The target was a fibronectin type-III domain-containing protein from Cyclorrhapha, possibly a single domain of it: VPSQPSNFRATDIGETAVTLQWSRPTHSSENIVHYELYWNDTYANQDHHKRISNTESYTLDGLYPDTLYYIWLAARSQRGEGATTPPIPVRTKQYGKHF

The starting binder was an antibody Fv: VH: EVQLVESGGGLVQPGGSLRLSCAASGFTVSSYFMHWVRQAPGKGLEWVGALDLLGTTDYNSNLKSRFTISRDTSKNTVYLQMNSLRAEDTAVYYCARLSLFLSSGNFDYWGQGTLVTVSS VL: DIQMTQSPSSLSASVGDRVTITCRASESIDFFLSWYQQKPGKAPKLLIYNADSLQSGVPSRFSGSGSGTDFTLTISSLQPEDFATYYCKQRNILTATFGQGTKVEIK

Folding the sequences together gives this model.
């Protein structure tokens, strides 16, 4: 199975959406088919999941404003889901704040 | 070799206070979500609370007003402060580390537990 | 809050029996369900994560299934060392919700 994706980070944080970027695993002979994105918001206290296409950027939307999320990512090959990144904490902006 | 060692349990009267310690080795406590879970004699597992990666705490709603979780990163130790103790708080208290990788969201290491007895 | 309900509360079985334990969540938790084994005097041990994924070092007679609200742990051929209490738990990186447990006794 693949190793964890590299350099996983939030590059744009909005009020209801977060743009994430990463690089594919650095040491893998396996063909990456998809990525598995996970998050947990501190408001709902549930883990969430979305399978995303084989890309190195994704915008996670439908989020609550001014809310802390933990977000983490794994690559998937035909052998299965690989190691996840450590969760990163991301807080969405409040309504009316622009930057 | 990851290890978690709880200490500080013992006999305490109703209304009393007690602080439990969870000394960690083989990893840095601030890099993981750290939890307390308790088990009354002959009963099931009950979540007490946790510290997240930012040091923010969350608690079982039934315990929130009486229990406080903290950490001391210089000693690589997590604490559970218990106040206004009641007989129903009698339990073995475990600290547990949350896995961040393949089995993420699950406890991969637990301490041996420390017994707290609340009795007059 | 999510509630996890296990069934049965206890069972007795003979070595070699197929044992099935169920867990129901009060609302959908997708595949975010884990199973733990606890022997007397010991801390719990993870068996199954993400509903059906076997933890490393766990014997293949253990298997898990289900999604949404209904989940099952199966022991295909019960062994003497499987006498224990089994807990389901919602997978969650912030909190933990356990079922009430199922005690498996050797008949």
């Amino acid at each position: 199975v693949p190793s964890q994706p590299s350099n996983f980070r939030a590059t744009d944080i909005g009020e209801t959406a977060v743009t994430l970027q990463w690089s594919r695993p650095t040491h893998s002979s396996e063909n990456i088919v998809h990525y598995e994105l996970y998050w947990n918001d501190t408001y709902a206290n549930q883990d969430h999941h979305k399978r995303i296409s084989n890309t190195e950027s994704y915008t996670l939307d439908g989020l609550y404003p001014d809310t802390l999320y933990y977000i983490w990512l794994a690559a998937r090959s035909q052998r299965g889901e690989g190691a996840t990144t450590p969760p990163i904490p991301v807080r969405t902006k409040q309504y009316g704040k622009h930057f | 070799e990851v290890q978690l060692v709880e200490s500080g349990g013992g006999l305490v009267q109703p209304g009393g206070s007690l602080r439990l310690s969870c000394a960690a080795s083989g990893f840095t406590v601030s890099s993981y979500f750290m939890h307390w879970v308790r088990q009354a004699p002959g009963k099931g597992l009950e979540w007490v609370g946790a510290l997240d990666l930012l040091g923010t705490t969350d608690y079982n709603s039934n315990l929130k007003s009486r229990f406080t979780i903290s950490r001391d990163t210089s000693k690589n130790t997590v604490y559970l402060q218990m106040n206004s103790l009641r007989a129903e708080d009698t339990a073995v208290y475990y600290c547990a580390r949350l896995s961040l990788f393949l089995s993420s969201g699950n406890f991969d290491y637990w301490g041996q537990g420390t017994l707290v007895t609340v009795s007059s | 809050d999510i509630q996890m309900t296990q069934s049965p509360s206890s069972l007795s079985a003979s070595v070699g029996d197929r044992v099935t334990i169920t867990c129901r969540a009060s609302e959908s938790i997708d595949f975010f369900l884990s199973w733990y084994q606890q022997k007397p005097g010991k801390a719990p041990k993870l068996l199954i994560y993400n509903a059906d994924s076997l933890q490393s070092g766990v014997p293949s007679r253990f298997s898990g299934s289900g999604s949404g609200t209904d989940f099952t742990l199966t022991i295909s051929s019960l062994q003497p060392e499987d006498f224990a209490t089994y807990y389901c738990k919602q997978r969650n990186i912030l909190t933990a919700t356990f079922g009430q447990g199922t005690k498996v006794e050797i008949k």

The site spanned target strand residues including Y38, N40, N45, D47, Y70 and W72, plus nearby loops. The heavy chain covered Y70, T84 and P87, while the light chain lay across Y38, N40 and N45 to H49. Antibody numbering is sequential along each chain. All structures here were predicted, and the binding outcomes were computed from their interfaces rather than measured.

## Candidate 1

Heavy L54F/light F32S replaced a leucine resting on target L68 and P89 and a ring lying against Y38, D47, H48 and H49. Predicted binding was worse than for the starting parent sequence. F54 kept only P89 and S32 merely grazed D47, so lost packing probably contributed.

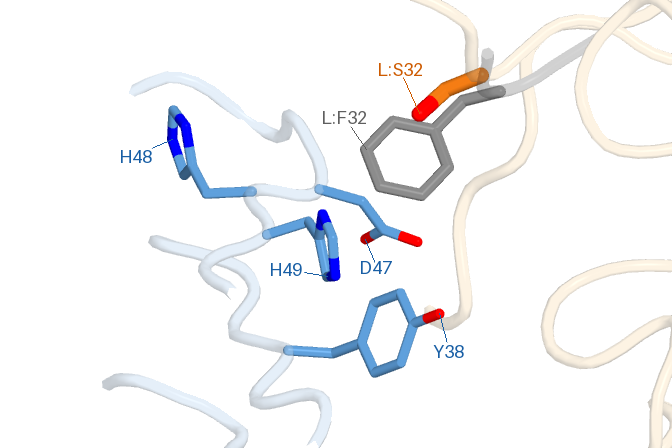
Light F32S beside target Y38, D47, H48 and H49, with old side chains gray, new ones orange and target residues blue. Only one of the repeated predictions is pictured each time, with dashes for its possible hydrogen bonds; the description keeps to bonds found in a majority of the models.

## Candidate 2

Heavy L53K/light F32H changed a leucine against target Y70 and the same light-chain ring. The computed call was that binding fell sharply. No reliable pose emerged, perhaps because both substitutions put polar groups where hydrophobic ones had packed.

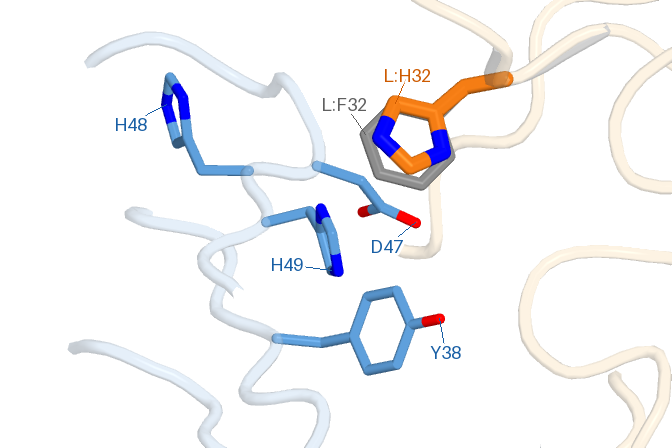
Light F32H, overlaid on the parent's pose, near target Y38, D47, H48 and H49.

## Candidate 3

Light R91Y/N92L altered two CDR-L3 residues. R91 lay against target Y38 and formed a salt bridge with D47, while N92 hydrogen-bonded to N40 and the N45 backbone. The pair seemed highly unfavorable to predicted binding. The complex could not be modelled confidently; bulky, greasier side chains may have suited this polar patch poorly.

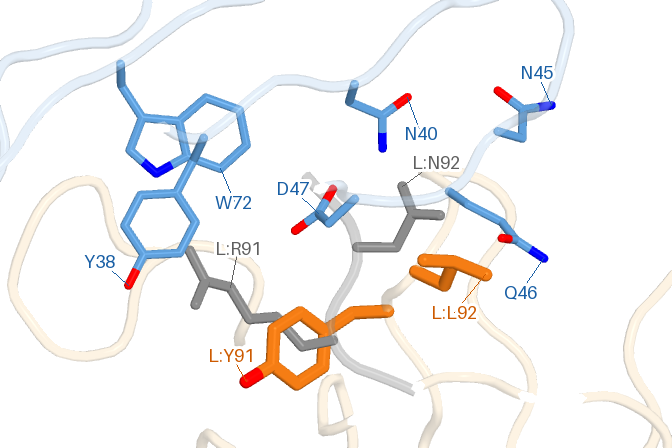
Light R91Y/N92L, overlaid on the parent's pose, near target Y38, N40, N45 and D47.

## Candidate 4

Light I93N/L94F replaced an isoleucine nestled against target N40, Y70 and W72 and a leucine touching N40, T42 and Y70. The binder was expected to suffer a large loss in affinity. Its placement was uncertain, but an amide beside aromatic rings and a larger neighbor were both plausible liabilities.

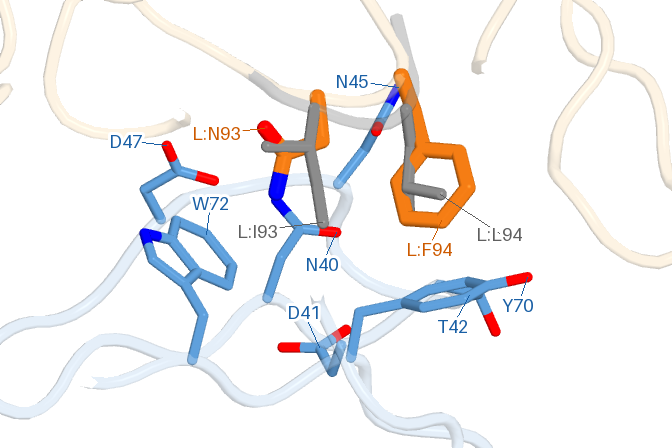
Light I93N/L94F near target N40, T42, Y70 and W72.

## Candidate 5

Heavy T57A/light T95S trimmed one threonine with no consistent target contact and another resting on target N45. The modelled complex was likely tighter than with the parent sequence. S95 only brushed N45, but the light L94 backbone gained a hydrogen bond to it and light N92 reached D47. The smaller residues may have let CDR-L3 settle. Both substitutions were carried forward.

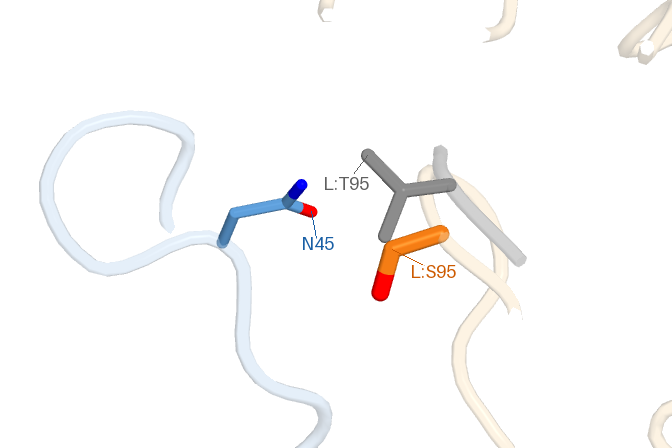
Light T95S beside target N45.

## Candidate 6

Heavy S103A/light L94P changed a serine hydrogen-bonded to target E81 and the leucine whose backbone bonded to N45. In the prediction, this seemed to hurt binding badly. No dependable pose was found. Alanine lacks a hydroxyl and proline lacks a backbone NH, so either bond could have been forfeited.

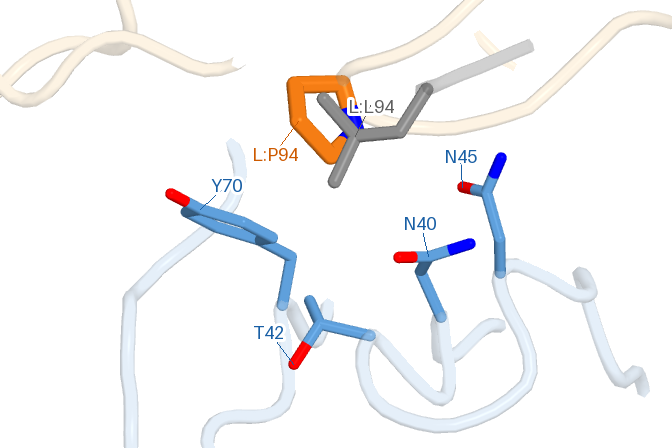
Light L94P near target N40, T42, N45 and Y70.

## Candidate 7

Heavy F33I/L54R with light N92S replaced a ring on target Y70 and P87, a leucine on L68, and an asparagine contacting N40 and N45 to D47. Against the parent sequence, computed binding came out worse. S92 preserved the hydrogen bonds but not the packing, I33 lost steady contact and R54 shifted to P89. Thinner coverage around Y70 was one likely cost.

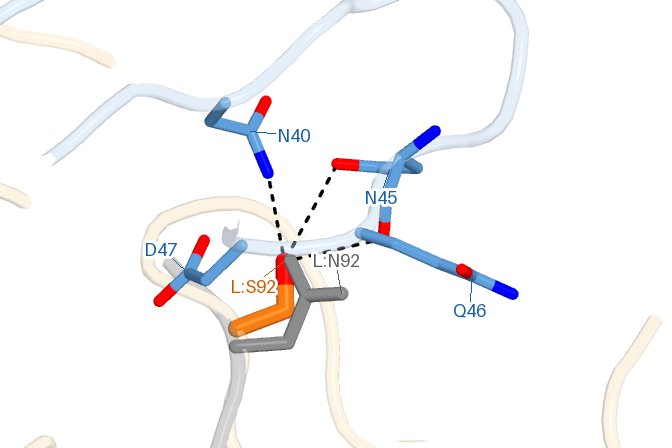
Light N92S near target N40, N45, Q46 and D47.

## Candidate 8

Heavy D58R/S104T changed an aspartate that grazed target N45 and a serine without stable contact. The predicted call was that binding stayed about flat. R58 reached T42 and N45 with packing and hydrogen bonds, while T104 remained unengaged. Light-chain contacts with Y38 and D47 were lost, possibly cancelling the gain. Neither substitution was kept at this stage.

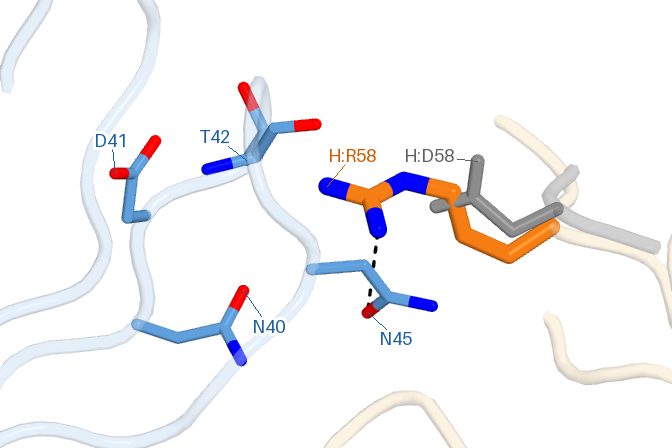
Heavy D58R near target N40, D41, T42 and N45.

## Candidate 9

Heavy S31T/D52N altered a serine with no lasting contact and an aspartate that lay against and hydrogen-bonded to target Y70. The pair appeared unfavorable to modelled binding. T31 made no steady contact, and N52 kept the packing without the bond. A carboxylate may be the better partner for the tyrosine hydroxyl.

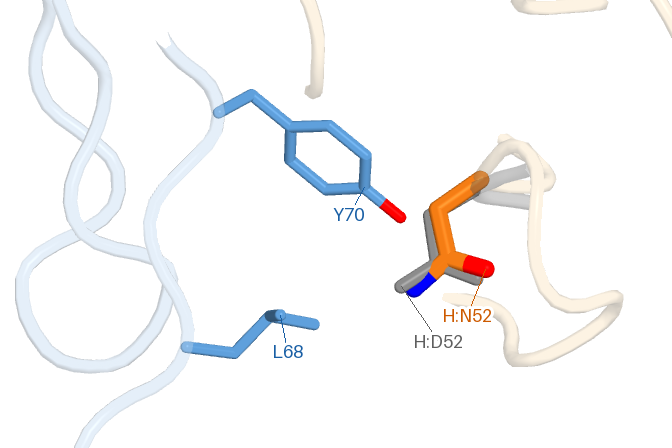
Heavy D52N beside target L68 and Y70.

## Candidate 10

Light F32L/N50L/Q90T changed the ring on target Y38 and D47 to H49, an asparagine skimming Y38, and a glutamine without steady contact. Affinity was expected to be roughly at parity with the parent sequence. L32 packed only on D47, L50 skimmed Y38 and E81, and T90 stayed unengaged. The ring thus seemed dispensable, though the parent sequence was retained.

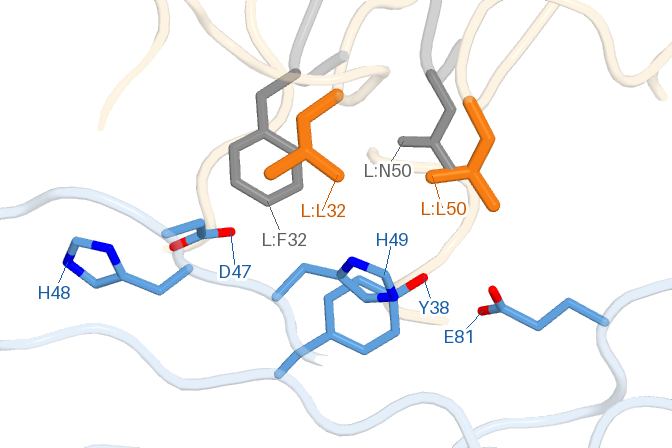
Light F32L/N50L near target Y38, D47, H48, H49 and E81.

## Candidate 11

Heavy S104T with light D30Y/R91Q replaced two residues lacking steady contacts and the arginine salt-bridged to target D47. The predicted complex was likely tighter than the parent's. T104 now packed on W72 and hydrogen-bonded to T84, as the heavy F101 backbone also bonded to T84. Q91 barely reached D47, and Y30 made no stable contact. Better CDR-H3 anchoring may have outweighed the lost salt bridge, although T104 had made no such contacts in candidate 8. All three substitutions entered the parent sequence.

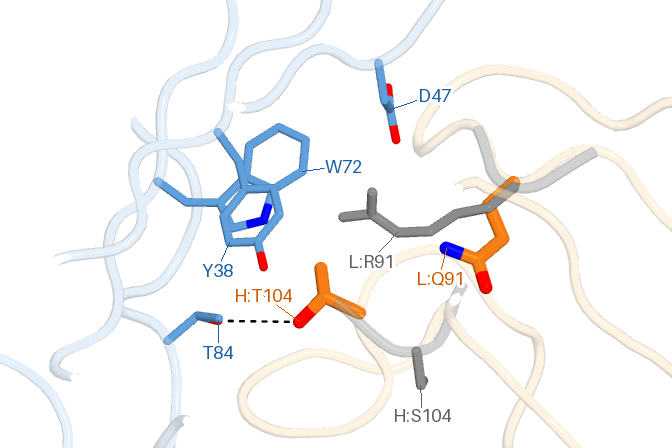
Light R91Q and heavy S104T near target Y38, D47, W72 and T84.

## Candidate 12

Heavy D58R/light F32M revisited the aspartate, now without steady contact, and the ring spanning target Y38 and D47 to H49. This seemed to help computed binding. R58 lay along T42 and N45 and hydrogen-bonded to N45, M32 rested on Y38, and light L94 regained a backbone bond to N45 lost in candidate 11. Arginine's reach and methionine's flexibility may both have helped, but neither was tested alone. Both were carried forward.

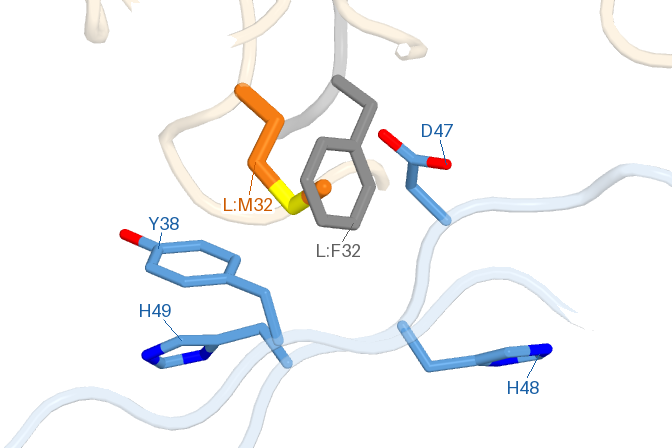
Light F32M near target Y38, D47, H48 and H49.

## Candidate 13

Light Q91G/L94Q changed a glutamine at the fringe of target D47 and the leucine contacting N45 and Y70. Predicted binding was far worse than for the parent sequence. G91 had no steady contact, Q94 bonded to N40 instead of its former partners, and heavy F101 lost its bonds to T84. A looser loop and less hydrophobic cover on Y70 could explain this.

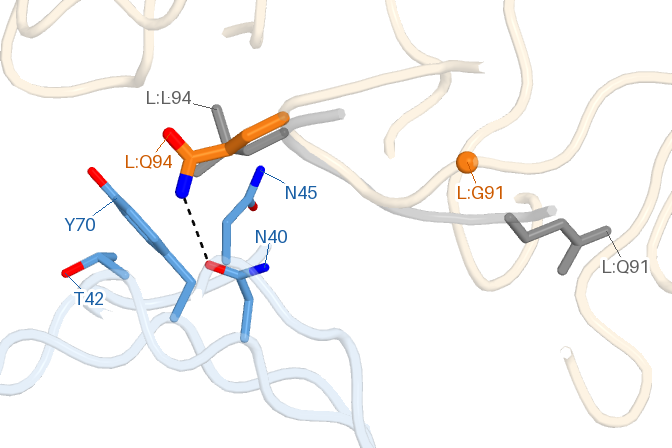
Light Q91G/L94Q near target N40, T42, N45 and Y70.

## Candidate 14

Heavy L53T/L54Y/F101R replaced the leucines on target Y70 and L68 and the phenylalanine whose backbone bonded to T84. The modelled verdict was that binding dropped steeply. T53 let go of Y70, Y54 moved to P89, and R101 lay on A83 without the T84 bonds. Disturbing two anchors together was the probable cause.

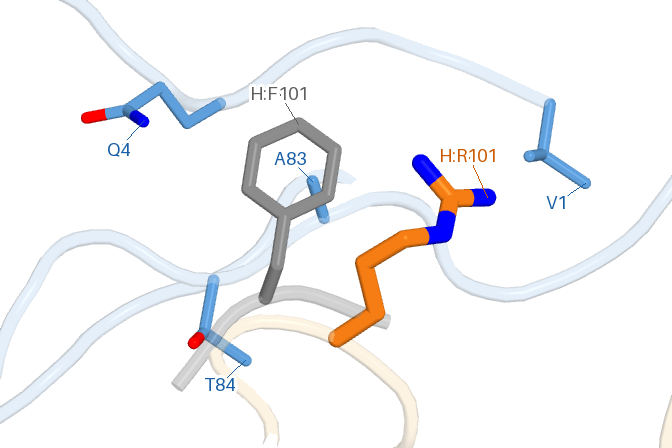
Heavy F101R near target V1, Q4, A83 and T84.

## Candidate 15

Heavy D52N/R58S altered the aspartate bonded to target Y70 and the arginine on T42 and N45. The pair looked strongly unfavorable to predicted binding. N52 kept both packing and hydrogen bond this time, whereas S58 lost steady contact. That pointed toward the missing arginine, but D52N had also featured in candidate 9, and its change of charge could have mattered.

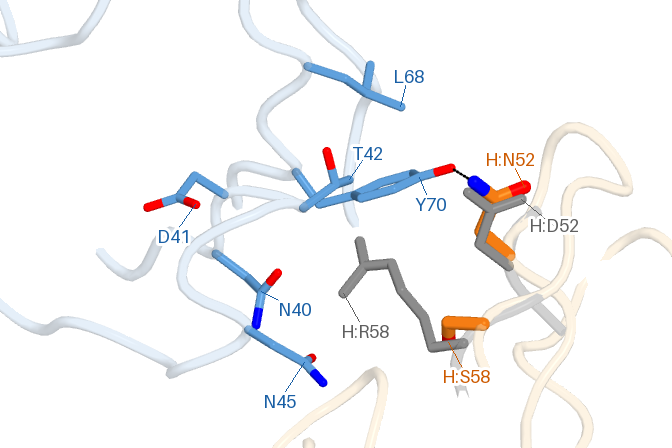
Heavy D52N/R58S near target T42, N45, L68 and Y70.

## Candidate 16

Heavy D52G/L54P changed the CDR-H2 residues contacting target Y70 and L68. A large loss in affinity was expected relative to the parent sequence. G52 scarcely met Y70, P54 moved to P89, and heavy L53 no longer packed on Y70. Glycine and proline may have reshaped the loop around that tyrosine.

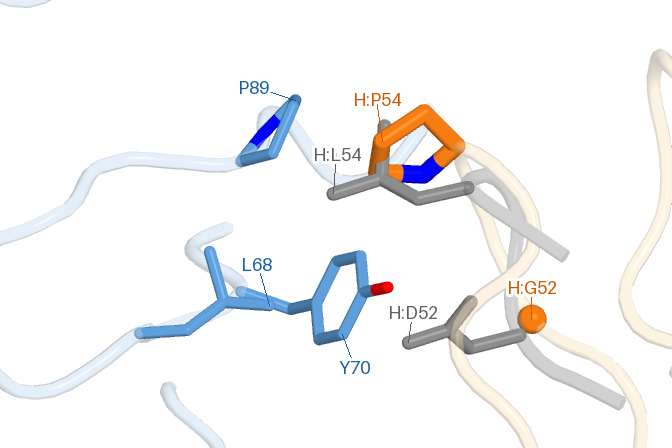
Heavy D52G/L54P near target L68, Y70 and P89.

## Candidate 17

Heavy L100V/light N92K replaced a leucine on target P87 and an asparagine contacting the N45 backbone and D47. The computed complex was likely looser than the parent's. Both new residues kept those contacts, and V100 added W72. However, heavy R58 lost its bond to N45 and heavy T104 its bond to T84, suggesting that the cost arose indirectly.

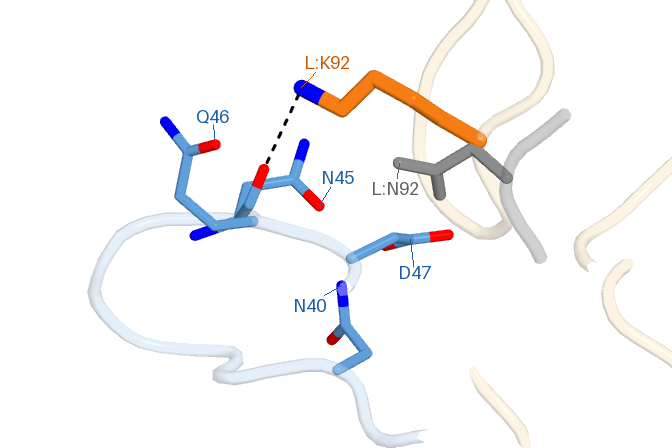
Light N92K near target N40, N45, Q46 and D47.

## Candidate 18

Heavy F33R/L102Y changed the ring on target Y70 and P87 and a leucine on A83. This appeared to hurt predicted binding severely. R33 made no consistent contact, Y102 only brushed V1 and E81, and heavy D52 and L53 stopped packing on Y70. New light-chain contacts with Q46 and H48 apparently could not compensate.

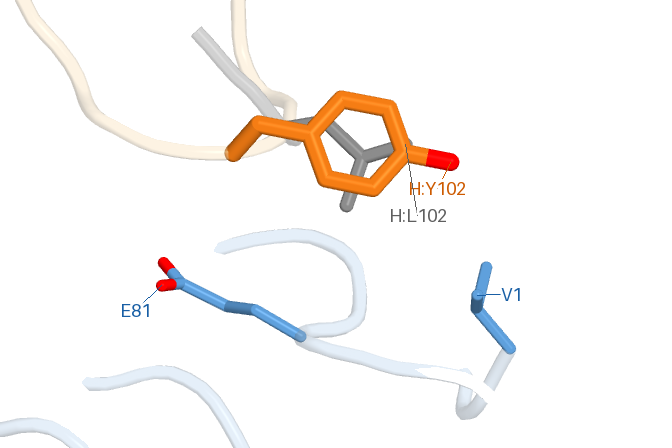
Heavy L102Y near target V1 and E81, with the old binder overlaid on the new pose.

## What the predictions favored

The best design was candidate 12, carrying heavy T57A/D58R/S104T and light D30Y/F32M/R91Q/T95S. It had a confidently modelled interface and far better predicted binding than the start.

Its sequence was: VH: EVQLVESGGGLVQPGGSLRLSCAASGFTVSSYFMHWVRQAPGKGLEWVGALDLLGTARYNSNLKSRFTISRDTSKNTVYLQMNSLRAEDTAVYYCARLSLFLSTGNFDYWGQGTLVTVSS VL: DIQMTQSPSSLSASVGDRVTITCRASESIYFMLSWYQQKPGKAPKLLIYNADSLQSGVPSRFSGSGSGTDFTLTISSLQPEDFATYYCKQQNILSATFGQGTKVEIK

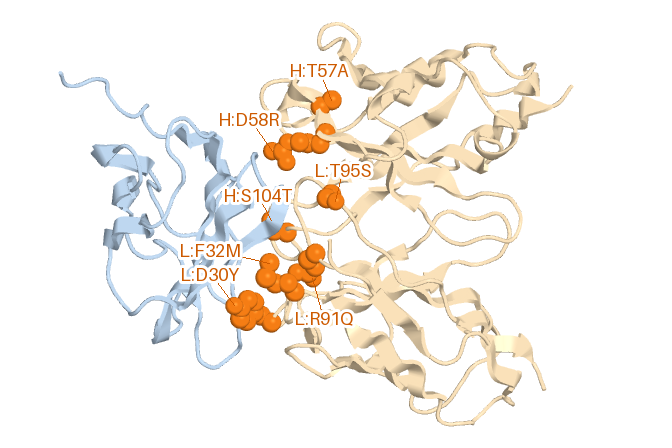
The whole final complex, with the target pale blue, the binder pale orange and side chains that differ from the start as orange spheres.

Because substitutions always came in groups, each position's preference remained an inference. The predictions favored surrounding target Y70 with hydrophobic side chains, namely heavy F33 and L53 and light I93 and L94, with heavy D52 supplying a hydrogen bond. Leucines at heavy 54, 100 and 102 suited L68, P87 and A83. Target T84 was held by the heavy F101 backbone and by T104, which also touched W72.

Around target T42 and N45, the models favored a long arginine at heavy 58, asparagine at light 92 and a small serine at light 95. Near Y38, light F31 stayed in place and light 32 fared best when hydrophobic, without needing a ring. The D47 salt bridge was expendable when light 91 became glutamine.

The combinations to avoid, by these predictions, were those that stripped packing from target Y70, put polar residues at light 32 or 93, replaced light L94, or introduced glycine or proline into the contact loops.